# Swapping side chains on a minibinder for a DUF5340 protein

A single tyrosine sits among the leucines of a largely helical site on the target, a DUF5340 domain-containing protein from Cyanophyceae. The binder is a 64-residue design with two helices joined by a loop.

Target sequence: MKPIPLPSHVHYELLLQLLERKTLAAVEQQPALKEQVQQMIISLRKAFAQQKQLEDICKQTQVSFECRWSLNSVAAPFDESPNIPSQTPSNVNHT

Starting binder: SELEELAEEILRNALEATRGLIEVLEEIEREGGSGLSPEEIEQILSIARREAEFIERILEERRQ

Folding the sequences together gives this model.
């Protein structure tokens, strides 16, 4: 039928990284907040794992899904080197 | 269908987790004294709020 709409993996990965690497440290001395952050990490990991399972089922059954990105406000991680150079001087030396 | 119901559950779980993150970050911002600068907190909040808004729109579209 219509493609199933799902969030981009980048949303999960970025949020989990921010929670685990910055937010947990920030609440280290606040046990109630630390527990809340840990529960949010568990909830996000569960949702992400369920999404990956759904994506696998869709691929196996040929059901369409769309991973949508709300905005490209977050810079992409380090990209692979592009195959095409950004600049090509046409005439410097003829060897 | 079962796949559509599972997708809706995934979206709701992601939304709940993201809203919880927003609440925690807002409390950290209020209390101050964390290891995060105000700029870092705002950047994380901006990302979390955008994700929540996006998921809410998807859920809203499916219901209409």
């Amino acid at each position: 039928m219509k493609p199933i709409p799902l969030p981009s993996h980048v949303h999960y990965e970025l949020l989990l990284q921010l929670l685990e690497r910055k937010t947990l440290a920030a609440v280290e001395q606040q046990p109630a907040l630390k527990e809340q952050v840990q529960q949010m990490i568990i909830s996000l990991r569960k949702a992400f794992a369920q999404q990956k399972q759904l994506e696998d089922i869709c691929k196996q059954t040929q059901v369409s899904f769309e991973c949508r990105w709300s905005l490209n406000s977050v810079a992409a991680p380090f990209d692979e080197s592009p195959n095409i150079p950004s600049q090509t001087p046409s005439n410097v030396n003829h060897t | 269908s079962e796949l559509e119901e599972l997708a809706e559950e995934i979206l709701r779980n992601a939304l709940e987790a993201t809203r919880g993150l927003i609440e925690v970050l807002e409390e950290i911002e209020r209390e101050g004294g964390s290891g995060l600068s105000p700029e870092e907190i705002e950047q994380i909040l901006s990302i979390a709020r955008r994700e929540a808004e996006f998921i809410e729109r998807i859920l809203e579209e499916r219901r209409q």

All structures here are computed, and the effect of each swap is inferred from a prediction, not measured. Each candidate is made from, and compared with, the best design so far, called the parent. Swapped residues always belong to the binder.

## Glu27 to Asn and Ile44 to Val

Problem: Glu27, in the first helix, rests against target Leu33, and Ile44, in the second, against target Leu18. What happens when both are shortened?

Solution: The modelled interface holds steady, and the parent stays. Asn27 and Val44 keep the same partners, so the shorter side chains apparently reach far enough.

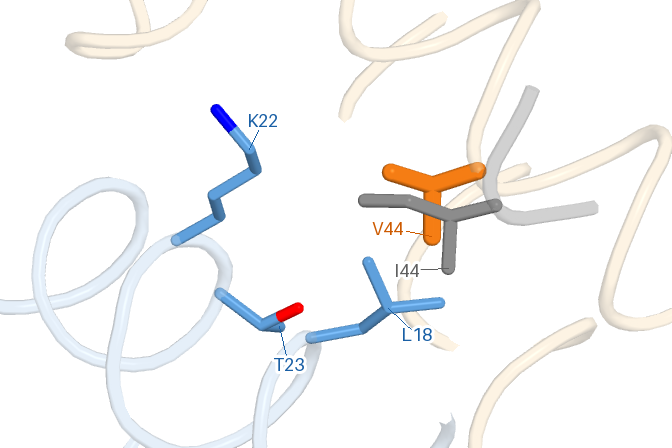
Ile44 to Val, with the old side chain gray, the new one orange, and target Leu18, Lys22 and Thr23 blue. Throughout, dashed lines are the polar contacts of just the one model drawn; the text goes by what most predictions agree on, which may be fewer bonds.

## Ile28 to Thr and Glu40 to Asp

Problem: Ile28, in the first helix, touches target Val27, while Glu40, in the second, forms a salt bridge with target Lys22. Can Thr and Asp stand in?

Solution: Little changes overall, and the parent is kept. Thr28 only grazes target Val27 and Leu33, and Asp40 hardly reaches target Lys22, suggesting that neither original contact is essential.

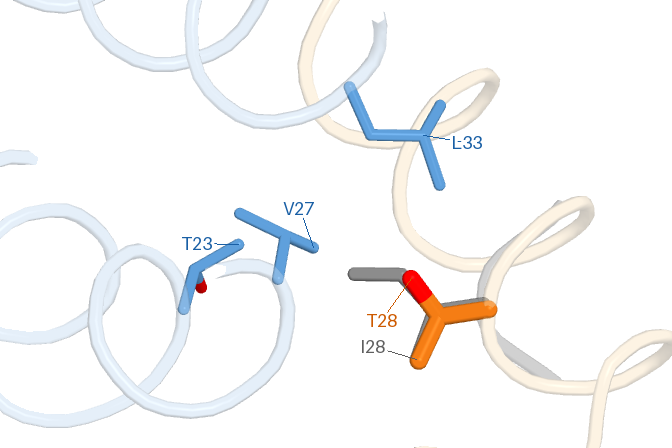
Ile28 to Thr beside target Thr23, Val27 and Leu33.

## Ser34 to Tyr

Problem: Ser34 lies in the loop, against target Ala26. What does a large aromatic side chain do here?

Solution: This candidate comes out level with the parent and is set aside. Tyr34 meets target Gln30 and Leu33 instead, probably an even trade of contacts.

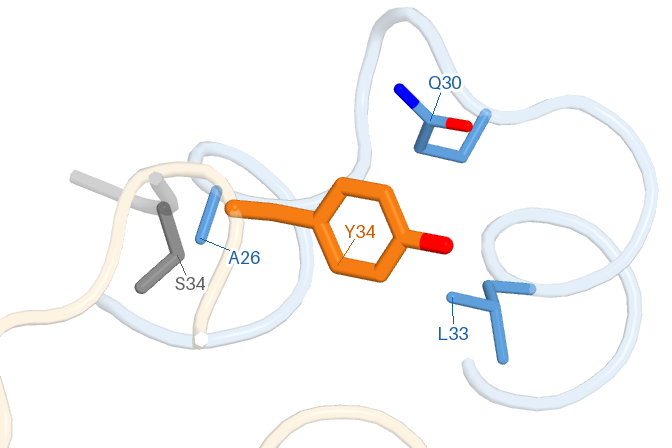
Ser34 to Tyr near target Ala26, Gln30 and Leu33.

## Ile10 to Glu

Problem: Ile10, in the first helix, nestles among target Gln50, Gln51 and Leu54. Does an acidic side chain suit these partly polar neighbours?

Solution: The modelled interface deteriorates sharply, so Ile10 stays. The binder cannot be placed reliably, leaving no new contacts to read. A likely cause is the cost of burying a charge where a hydrophobic side chain fits.

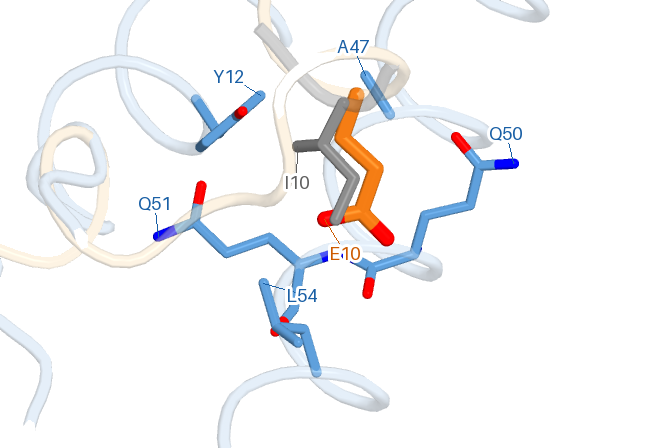
Ile10 to Glu, overlaid on the parent's pose, with target Tyr12, Ala47, Gln50, Gln51 and Leu54.

## Gly20 to Ser and Glu51 to Ala

Problem: Gly20, in the first helix, just brushes target Met40, and Glu51, in the second, lies against target His11. What follows from enlarging one and trimming the other?

Solution: A large deterioration of the modelled interface rules the pair out. No dependable binding arrangement emerges. Serine may crowd the target, or alanine may give up a useful histidine contact, but the two effects cannot be separated.

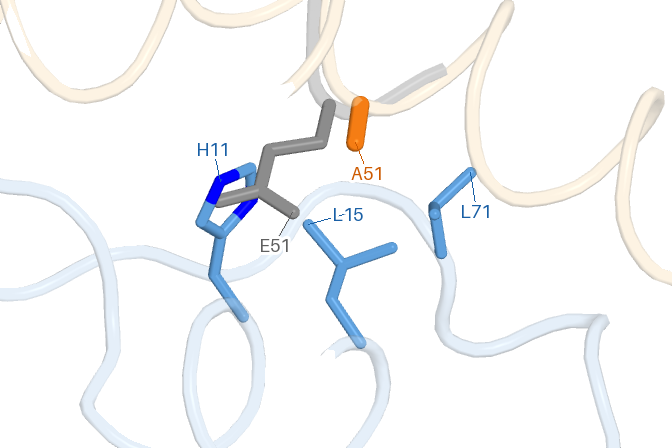
Glu51 to Ala with target His11, Leu15 and Leu71.

## Ala17 to Gly

Problem: Midway along the first helix, Ala17 sits against target Ser43 and Leu44. Does its one methyl group matter?

Solution: Without it the modelled interface deteriorates, and the parent is retained. Gly17 makes only faint contact with target Met40 and Leu44, and binder Ile47 loses target Leu14. The methyl probably fills a small space, and glycine also tends to destabilize helices.

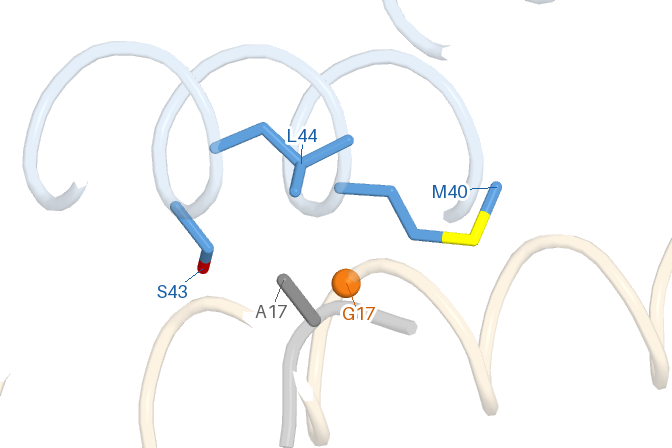
Ala17 to Gly facing target Met40, Ser43 and Leu44.

## Leu3 to Thr and Glu51 to Pro

Problem: Leu3, near the binder's N-terminus, contacts target Leu54, Ile57 and Val63, while Glu51 meets target His11. How do Thr and Pro fare?

Solution: The modelled interface deteriorates greatly, and both swaps are dropped. The binder's position becomes uncertain. Threonine offers less to a hydrophobic patch and proline can disrupt the second helix, so either or both could be responsible.

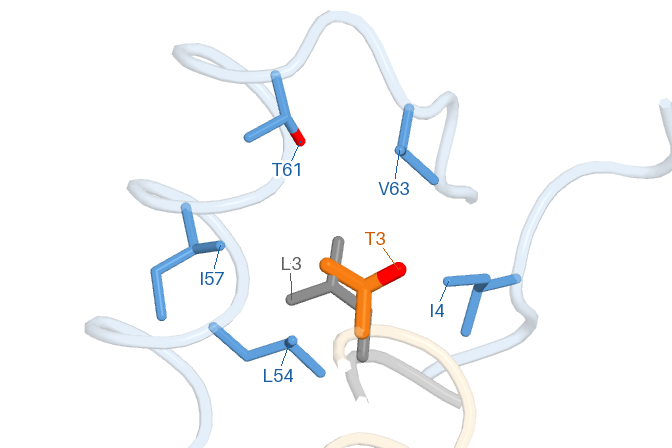
Leu3 to Thr among target Ile4, Leu54, Ile57, Thr61 and Val63.

## Asn13 to Thr

Problem: Asn13, in the first helix, hydrogen-bonds to target Gln50. What comes of exchanging its amide for a small, branched alcohol?

Solution: The modelled interface improves, and this candidate becomes the parent. Thr13 gives up the hydrogen bond and settles against target Ser43 and Ala47. A compact side chain seems to fit well opposite these small residues.

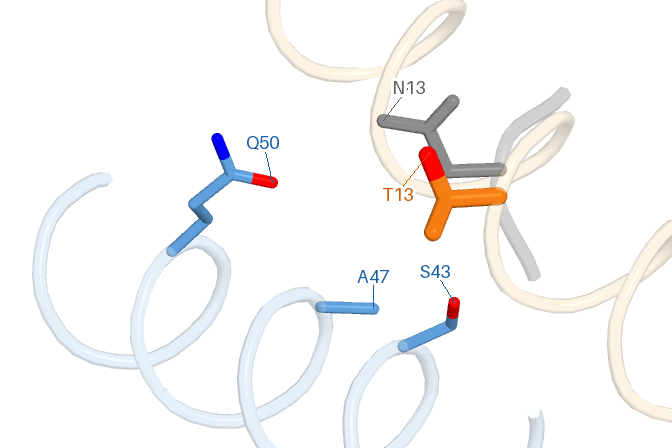
Asn13 to Thr with target Ser43, Ala47 and Gln50.

## Leu21 to Glu

Problem: Leu21, in the first helix, touches target Leu19 and Thr23. Can a charged side chain of similar size take its place?

Solution: With glutamate the modelled interface deteriorates severely, and the parent stands. There is no trustworthy placement to inspect, but a carboxylate would presumably shed water here without finding a compensating charge.

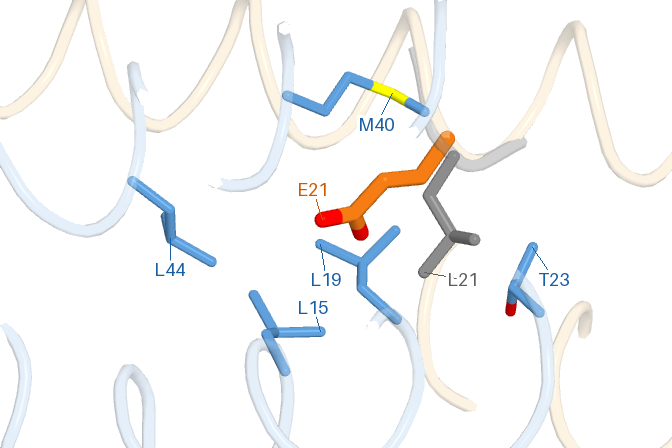
Leu21 to Glu, overlaid on the parent's pose, with target Leu15, Leu19, Thr23, Met40 and Leu44.

## Leu21 to Phe

Problem: What if the same leucine, still against target Leu19 and Thr23, gives way to an aromatic ring?

Solution: This swap improves the modelled interface and is carried forward. Phe21 keeps both partners and adds target Leu15 and Leu18. Elsewhere, binder Glu51 gains target Leu15, binder Phe54 gains target Pro7, and binder Val24 trades target Val37 for Leu33. The leucine patch appears to suit hydrophobic side chains, though the gain in this parent may owe as much to those wider shifts as to the ring.

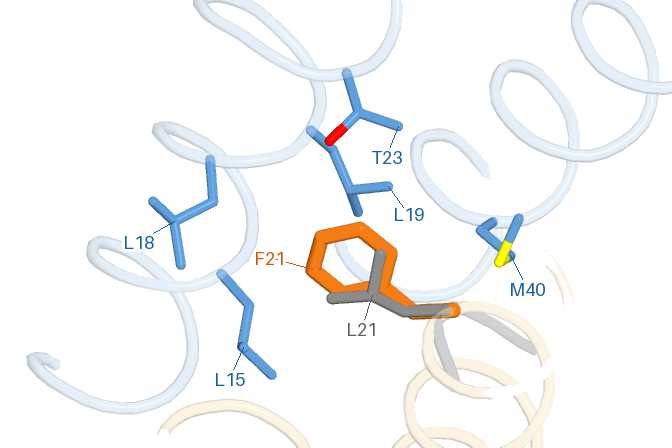
Leu21 to Phe with target Leu15, Leu18, Leu19, Thr23 and Met40.

## Ala14 to Val

Problem: In this parent, Ala14 of the first helix lightly skims target His11, Tyr12, Leu44 and Ala47. What does more bulk do?

Solution: The modelled interface is about as good as before, so Ala14 remains. Val14 presses on target Tyr12 and Leu44, but gains and losses elsewhere may cancel: binder Phe54, for example, picks up target His11 and lets go of target Pro7.

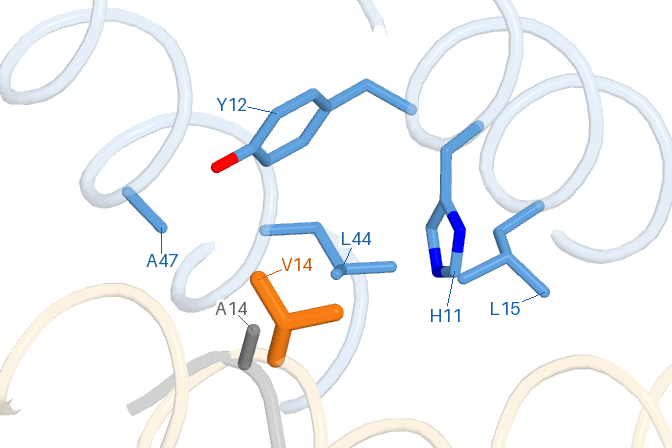
Ala14 to Val amid target His11, Tyr12, Leu15, Leu44 and Ala47.

## Glu4 to Met and Thr13 to Tyr

Problem: Along the first helix, Glu4 touches target Ile4, and Thr13 touches target Ser43 and Ala47. How does the site respond to Met and Tyr?

Solution: The modelled interface deteriorates markedly, and neither swap is kept. Met4 still meets target Ile4, whereas Tyr13 only grazes target Ala47 and Gln50. The ring may be too large for threonine's niche, although the paired swap leaves that unproven.

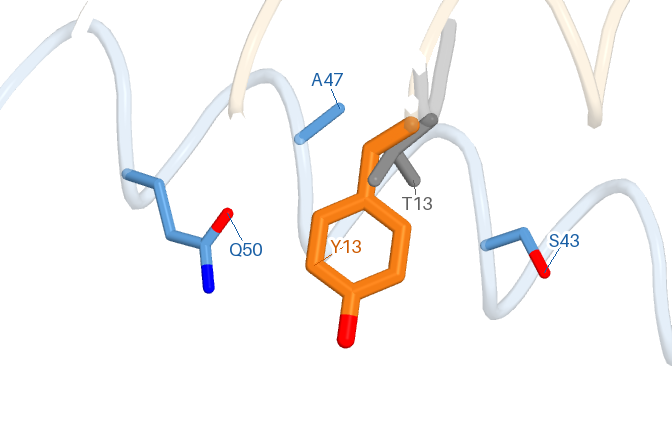
Thr13 to Tyr opposite target Ser43, Ala47 and Gln50.

## Leu36 to Val

Problem: Leu36, in the loop, leans on target Ala26. Does a shorter hydrophobic side chain serve equally well?

Solution: Valine makes the modelled interface deteriorate, so leucine stays. Val36 still touches target Ala26, and binder Glu40 even gains contact with target Lys22. The contacts do not explain this result.

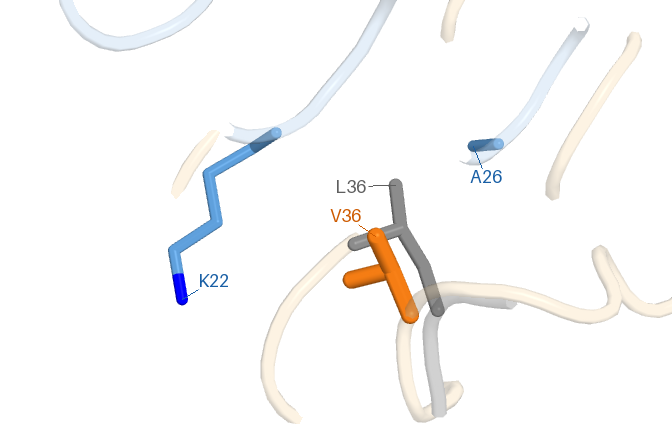
Leu36 to Val near target Lys22 and Ala26.

## Ile58 to Leu

Problem: Ile58, late in the second helix, rests on Pro5 in a target strand. What does moving its branch point do?

Solution: The outcome is essentially unchanged, as is the parent. Leu58 contacts target Pro7 and Arg68 instead, apparently a comparable way to cover the strands.

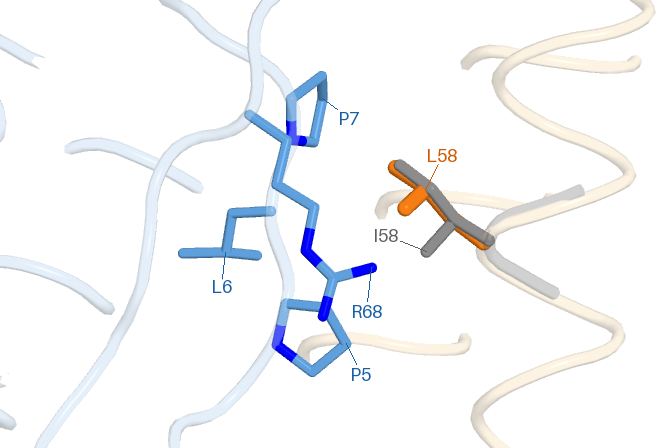
Ile58 to Leu with target Pro5, Leu6, Pro7 and Arg68.

## Glu31 to Arg and Arg62 to Val

Problem: Glu31, at the end of the first helix, scarcely reaches target Gln30, and Arg62, near the end of the second, lies on target Pro5. What follows from reversing one charge and removing the other?

Solution: The modelled interface improves greatly, and both swaps enter the parent. Arg31 hydrogen-bonds to target Gln30 and lies along it and target Leu33, while Val62 keeps target Pro5. Binder Ile58 adds target Leu6 and Pro7, and binder Phe54 adds target His11, though some contacts go, including a hydrogen bond from binder Glu51 to target Ser70. Arginine's reach and a closer fit over the strands may both help, but neither swap can be credited alone.

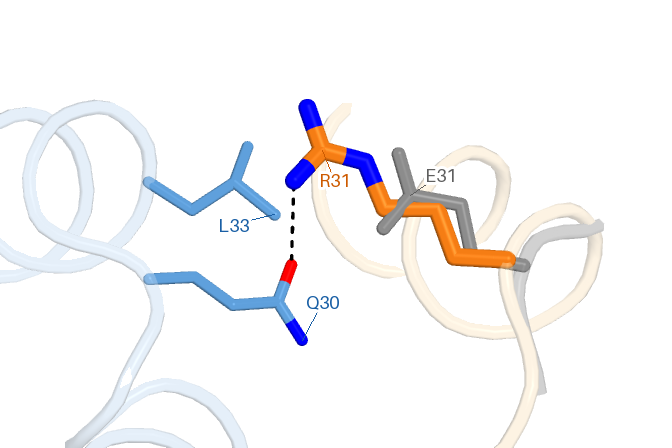
Glu31 to Arg beside target Gln30 and Leu33.

## Phe21 to Leu

Problem: Phe21 spans target Leu15, Leu18, Leu19 and Thr23. What happens if leucine returns in the present parent?

Solution: The modelled interface stays roughly level, and the parent keeps Phe21. Leu21 touches only target Leu19 and Thr23, and binder Val24 exchanges target Leu33 and Gln36 for Val37. The ring's advantage therefore seems to depend on the rest of the binder.

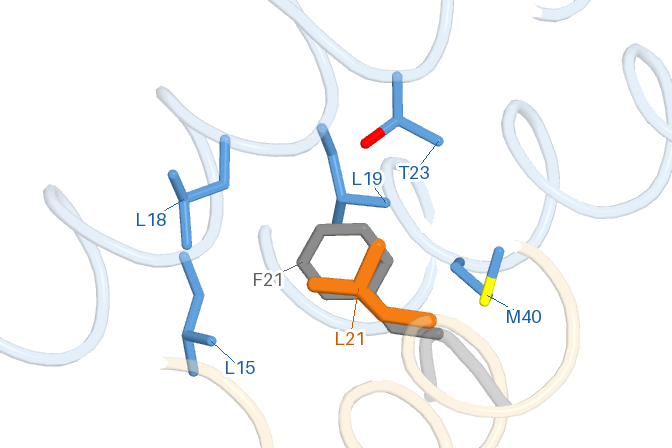
Phe21 to Leu with target Leu15, Leu18, Leu19, Thr23 and Met40.

## What this target wants from a binder

The best design carries Asn13 to Thr, Leu21 to Phe, Glu31 to Arg and Arg62 to Val. Its modelled interface is greatly improved over the start and is predicted with confidence.

Final binder: SELEELAEEILRTALEATRGFIEVLEEIERRGGSGLSPEEIEQILSIARREAEFIERILEEVRQ

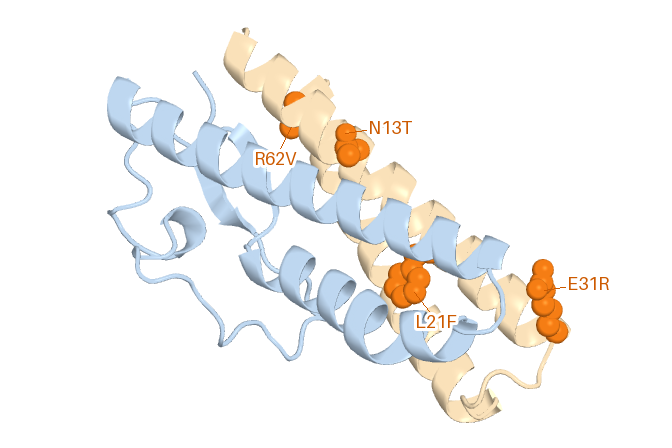
The final complex, with the target pale blue, the binder pale orange and side chains that differ from the start as orange spheres.

The predictions favor a hydrophobic stripe along the binder's first helix, with Leu3 and Ile10 against target Leu54, and Phe or Leu at position 21 against target Leu19. Between them, compact Thr13 and Ala17 suit the surface around target Ser43, Leu44 and Ala47.

On the second helix, Glu51 hydrogen-bonds to target His11, while Phe54 and Ile58 cover the target's strands. Arg31 and Val62 are favored as a pair, offering a long hydrogen-bond donor to target Gln30 and a small hydrophobic side chain to target Pro5. Binder positions 14, 27, 28, 34, 40, 44 and 58 tolerate the swaps tried.

The predictions disfavor glutamate at binder positions 10 and 21, glycine at 17 and valine at 36. On the less certain evidence of paired swaps, they also argue against a bulky ring at 13 and against replacing Glu51 with alanine or proline.